Design review of a minibinder against Spore-associated protein A

The starting design is a 90-residue minibinder that lays its strands alongside separate stretches of its target, Spore-associated protein A from Actinomycetes. All structures and binding effects described here come from computation rather than measurement.

Target sequence: MTRLSRSAVRLRAATVCGIAAISMVTGAGVASATNPSDAPPGYAGPFSYCKGSRYDSIPLGNGHAYIDIWRSAEGSGTLCAMTYDVQEGRHAMAVYIRREDWKTDWYDLGNYDRYAGAIYVGGTEIHCAYISGWVNVDGQYYNGGGEKKICS

Starting design: VVLIVEVEYDEDEVDAEEAEELAVEALVELMEENGIDAKEVLEDLRHFPPFSDFLVELVERFDVSISILPKEREDGKVTITIAIKPGDER

The predicted pose of the binder on its target:
Amino acid sequence: MTRLSRSAVRLRAATVCGIAAISMVTGAGVASATNPSDAPPGYAGPFSYCKGSRYDSIPLGNGHAYIDIWRSAEGSGTLCAMTYDVQEGRHAMAVYIRREDWKTDWYDLGNYDRYAGAIYVGGTEIHCAYISGWVNVDGQYYNGGGEKKICS
Amino acid sequence: VVLIVEVEYDEDEVDAEEAEELAVEALVELMEENGIDAKEVLEDLRHFPPFSDFLVELVERFDVSISILPKEREDGKVTITIAIKPGDER
């Protein structure tokens, strides 16, 4: 009789309501979790975007959508990304960050009016990150031609 | 209502694909408990898709948003939090 062990992987699954759900999703990791209250004044997105200073942008190829990339020196270099689509209506969209030393990406995707994200990755002075994203507008995907490598 | 699956593993000891397969199984069960037929998505694809493709299909079929937040712990393990909620928060 052989028993298989799963002690190397731990799983939790829960249905959460209200404010407790926000606390459980946004862990206290290396980089800040998504924080809508940090949006700079005057940006086209009405809710939130990244801390720091604007660092780069990736046009998605439809003339109206882009990935906005910001950088802060905190956390040994923290990159933050959002995919924006200023066209009216809800569209499927995503923003992705993968750090070269991790096998697991950080990403946010959904049917959104204005943006996916913000998402953060720290330690980019030590490890390069790859940033990508897409929007789907009227059945057409726009992805800007792939990932952008950033070693900041 | 937010559905949360949290996966903790050591990247040096566990293949990320294995951890993702376990996460998909947990996510499908949790979504079905909440009236979302995520198992039918896997059956329609007729093969086990890459994890990210599965999530894109969920977004397109069920009008949800999905956030995947990896967190590297001080002990070298990774915790991945998958949060699914109704769309249109942004």

The binder's first strand pairs with the target backbone from Arg10 to Val16, and its second pairs with target Tyr107 and Leu109. Its first and third helices rest against these stretches, while its last residue, Arg90, reaches the target loop around Tyr112. The target also has an Arg90, which forms a salt bridge with binder Asp63. The starting design is the first baseline, and all substitutions are in the binder.

R90Y, at the binder's tail, has a negative predicted effect. The arginine forms a salt bridge with target Asp108, lies against Tyr112 and Tyr115, and hydrogen-bonds to the surrounding loop. Tyrosine cannot supply that charge, a plausible cause, though the variant's placement is too uncertain to show its contacts.

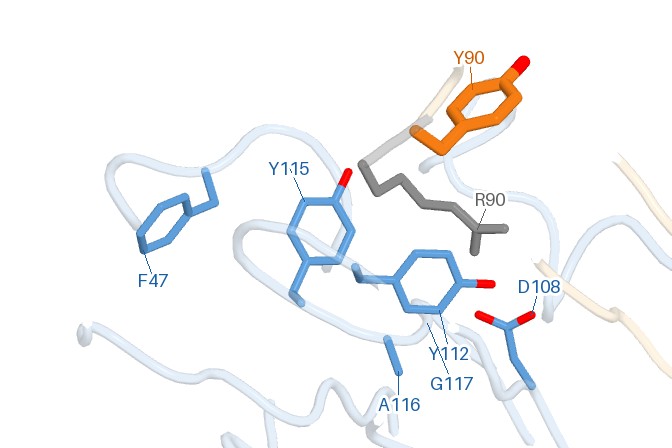
R90Y near target Asp108, Tyr112 and Tyr115, with the old side chain gray, the new one orange and target residues blue. Dashes in these pictures mark polar contacts in a single prediction; the text follows the consensus of the predictions, so the two can differ.

For V64I/A83H/R90Q, the predicted effect is also negative. Binder Val64 and Ala83, on the second and third strands, only graze the target, and glutamine lacks the charge that pairs with target Asp108. No reliable binding arrangement emerges, and the loss cannot be assigned to one substitution.

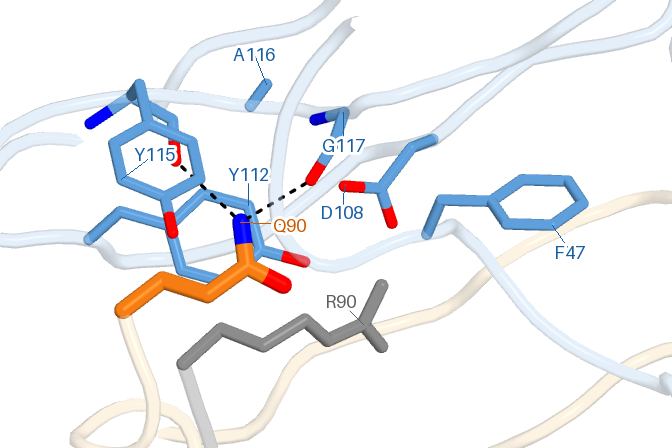
R90Q beside target Asp108, Tyr112 and Tyr115.

G87S, in the tail loop, is predicted to be neutral. The glycine just brushes target Arg90, whereas serine touches target Asn111 and hydrogen-bonds to its backbone. The added contact brings no clear benefit, and the baseline keeps glycine.

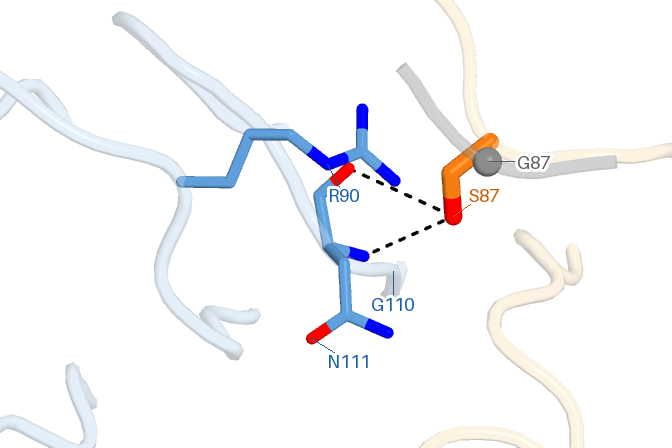
G87S with target Arg90, Gly110 and Asn111.

V1F/G87N/R90W has a strongly negative predicted effect. Binder Val1 and Gly87 make only marginal contact, so replacing the well-connected arginine with a bulky, uncharged tryptophan is the likeliest cause. The substitutions are not separated, however, and the modelled complex is unreliable.

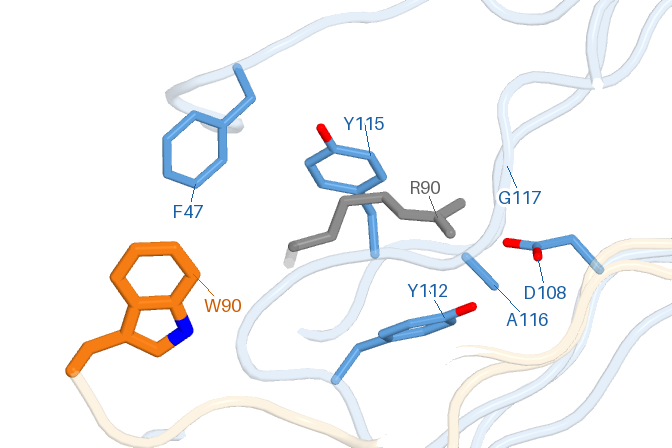
R90W near target Asp108, Tyr112 and Tyr115, with the variant laid onto the baseline's pose.

With S67G, in the second strand, the predicted effect is negative. Glycine removes the hydroxyl that hydrogen-bonds to target Asp108 and may also loosen the strand. The variant cannot be placed with enough certainty to distinguish these explanations.

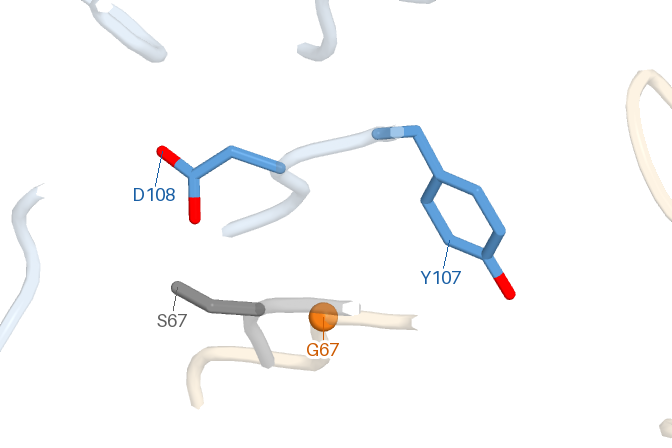
S67G opposite target Tyr107 and Asp108.

The predicted effect of V1Y/L55M/V59S is negative. In the baseline's third helix, Leu55 rests on target Tyr107, and Val59 on target Leu109 and Gly110. A flexible methionine and a small polar serine may cover this patch less well, but their contacts are uncertain and the tyrosine at the chain's start could contribute.

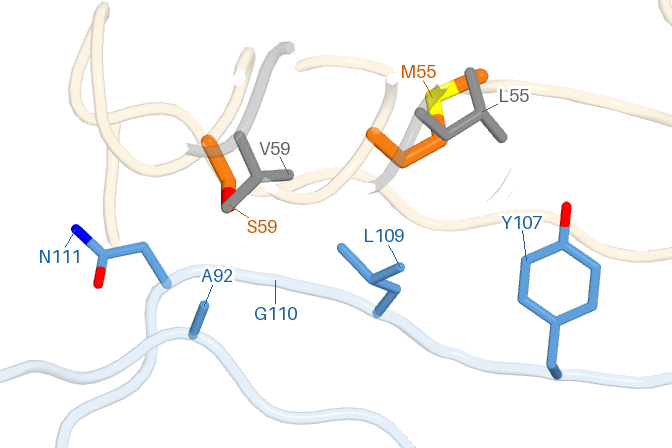
V59S and L55M near target Tyr107, Leu109, Gly110 and Asn111.

E11S has a positive predicted effect and becomes the baseline. In the loop after the first strand, glutamate scarcely reaches target Lys103, while serine sits against it and forms a hydrogen bond. Binder Asp10 and Glu13 also gain contact with target Ala8, and binder Val78 with Lys103. The shorter side chain may let the loop settle closer, outweighing a loose charge attraction.

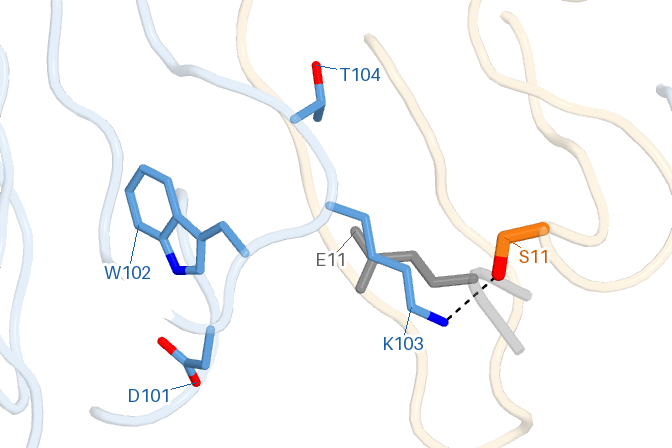
E11S beside the target loop from Asp101 to Thr104.

For A16L, in the first helix, the predicted effect is positive, and the substitution is carried forward. Alanine has no lasting target contact, but leucine reaches target Thr104, probably burying more nonpolar surface. Binder Asp88 also meets target Tyr112, while binder Glu8 and Glu13 lose some packing.

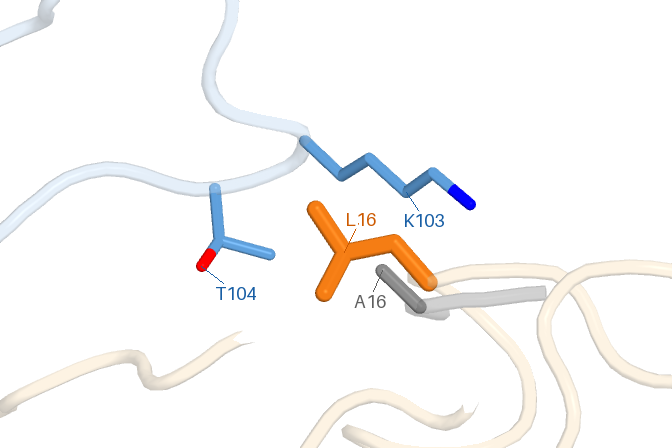
A16L with target Lys103 and Thr104.

I68V, in the second strand, joins the baseline with a positive predicted effect. Like isoleucine, valine pairs with the backbone of target Tyr107 and lies against that residue. Both side chains suit a strand, and the unchanged contacts do not explain the gain.

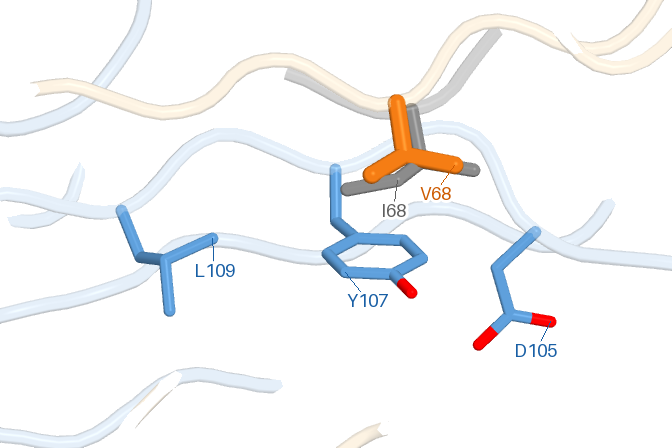
I68V near target Asp105, Tyr107 and Leu109.

At the neighboring position, L69T is neutral in the prediction and is not kept. Leucine touches target Thr34 and Trp106. Threonine gives up Thr34 but stays against Trp106 and hydrogen-bonds to it, which may be an even trade.

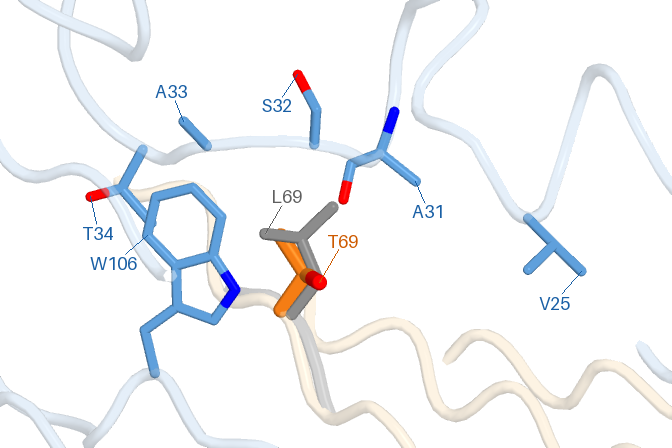
L69T with target Trp106 and the stretch from Ala31 to Thr34.

L22E/S67T/L69T gives a positive predicted effect, and all three substitutions enter the baseline. In the first helix, Glu22 keeps leucine's contact with target Val9, adds Leu11 and forms a salt bridge with target Arg6. Glutamate plausibly suits this spot because its carbon stem can pack while its tip meets the charge. Binder Thr67 preserves the hydrogen bond to target Asp108, and binder Thr69 rests on target Trp106. Since L69T alone is neutral, the gain probably involves one or both of the others.

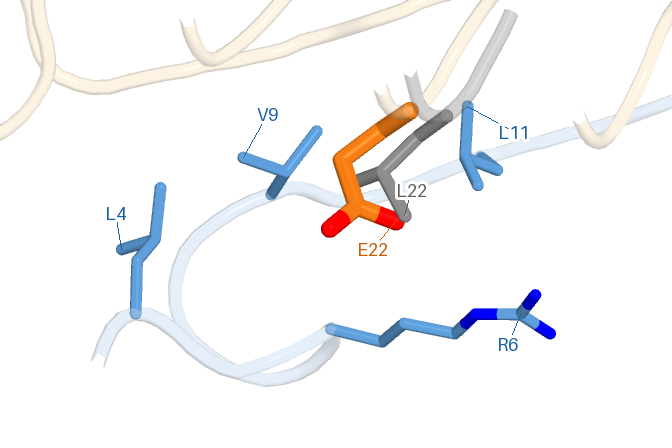
L22E among target Leu4, Arg6, Val9 and Leu11.

The predicted effect of P70L, in the second strand, is strongly negative. Proline nestles against target Trp102, Asp105 and Trp106, whereas leucine touches only Thr104. The binder shifts, and its first strand loses contacts with target Thr15, Val16 and Ala21. The compact ring seems to help position the wider interface.

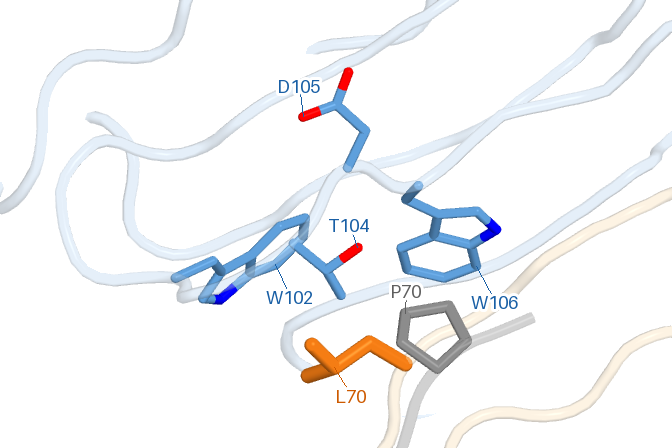
P70L with target Trp102, Thr104, Asp105 and Trp106.

L3I/I80Y/R90K also has a large negative predicted effect. In the first strand, Ile3 loses leucine's contact with target Thr15, while Tyr80 in the third still touches target Thr104. Lys90 retains the salt bridge to target Asp108 but loses hydrogen bonding to Tyr112 and the Tyr115 backbone. The binder moves, and its Glu6 parts from target Arg12. New contacts elsewhere apparently do not compensate, and no single substitution can be blamed.

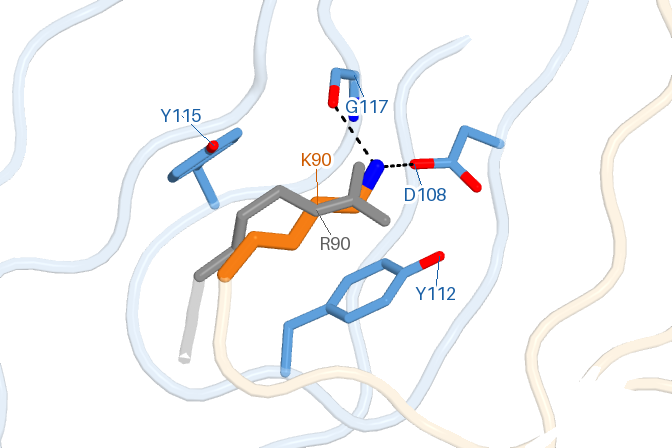
R90K near target Asp108, Tyr112, Tyr115 and Gly117.

L30I, in the first helix, leaves predicted binding essentially unchanged, so the baseline stands. Isoleucine touches target Ala13 as well as the original Ala14, with mixed gains and losses elsewhere. Either hydrophobic side chain seems adequate against these small residues.

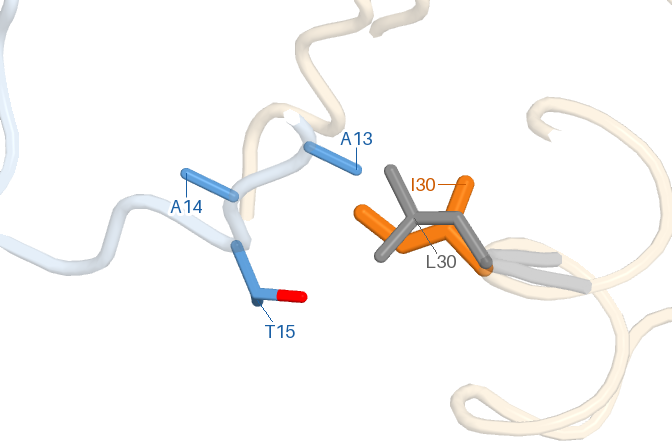
L30I opposite target Ala13, Ala14 and Thr15.

For E60Y, in the third helix, the predicted effect is neutral, and glutamate stays. Tyrosine keeps the hydrogen bond to target Asn136 but exchanges the one to Tyr141 for packing against Ala92, changes that may cancel.

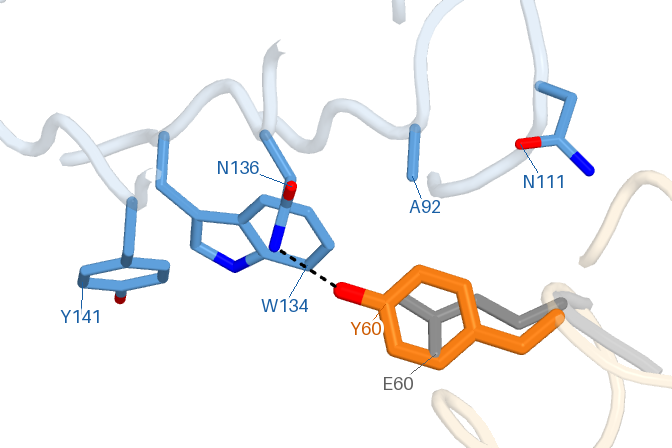
E60Y with target Ala92, Asn136 and Tyr141.

The best design carries E11S/A16L/L22E/S67T/I68V/L69T. Its predicted binding is far better than that of the starting design, and its interface is modelled with confidence.

Final design: VVLIVEVEYDSDEVDLEEAEEEAVEALVELMEENGIDAKEVLEDLRHFPPFSDFLVELVERFDVSITVTPKEREDGKVTITIAIKPGDER

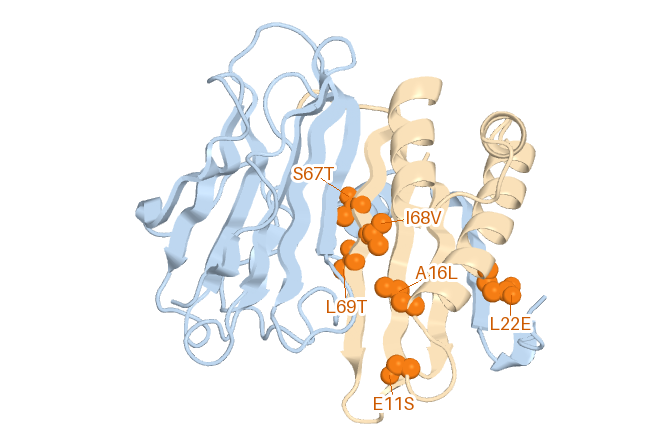
The final complex, with the target pale blue, the binder pale orange and side chains that differ from the start as orange spheres.

The predictions favor a binder that pairs backbones with both target stretches, through binder Val2, Ile4, Glu6 and Glu8 on one side and Ile66 and Val68 on the other. Around this frame, they favor a small polar residue at binder position 11 beside target Lys103, leucine at 16 against target Thr104, and valine over isoleucine at 68. Glutamate at 22, facing target Arg6, and hydrophobic residues at 55 and 59 also have support, though only from combined substitutions. Binder positions 30, 60, 69 and 87 tolerate the alternatives tried.

The predictions also favor keeping binder Pro70 against the target's tryptophans, a hydroxyl at 67 for target Asp108, and binder Arg90 against that aspartate and the nearby tyrosines. The changes to avoid are leucine at 70, glycine at 67 and replacement of the terminal arginine, since every variant lacking it is predicted to bind less well.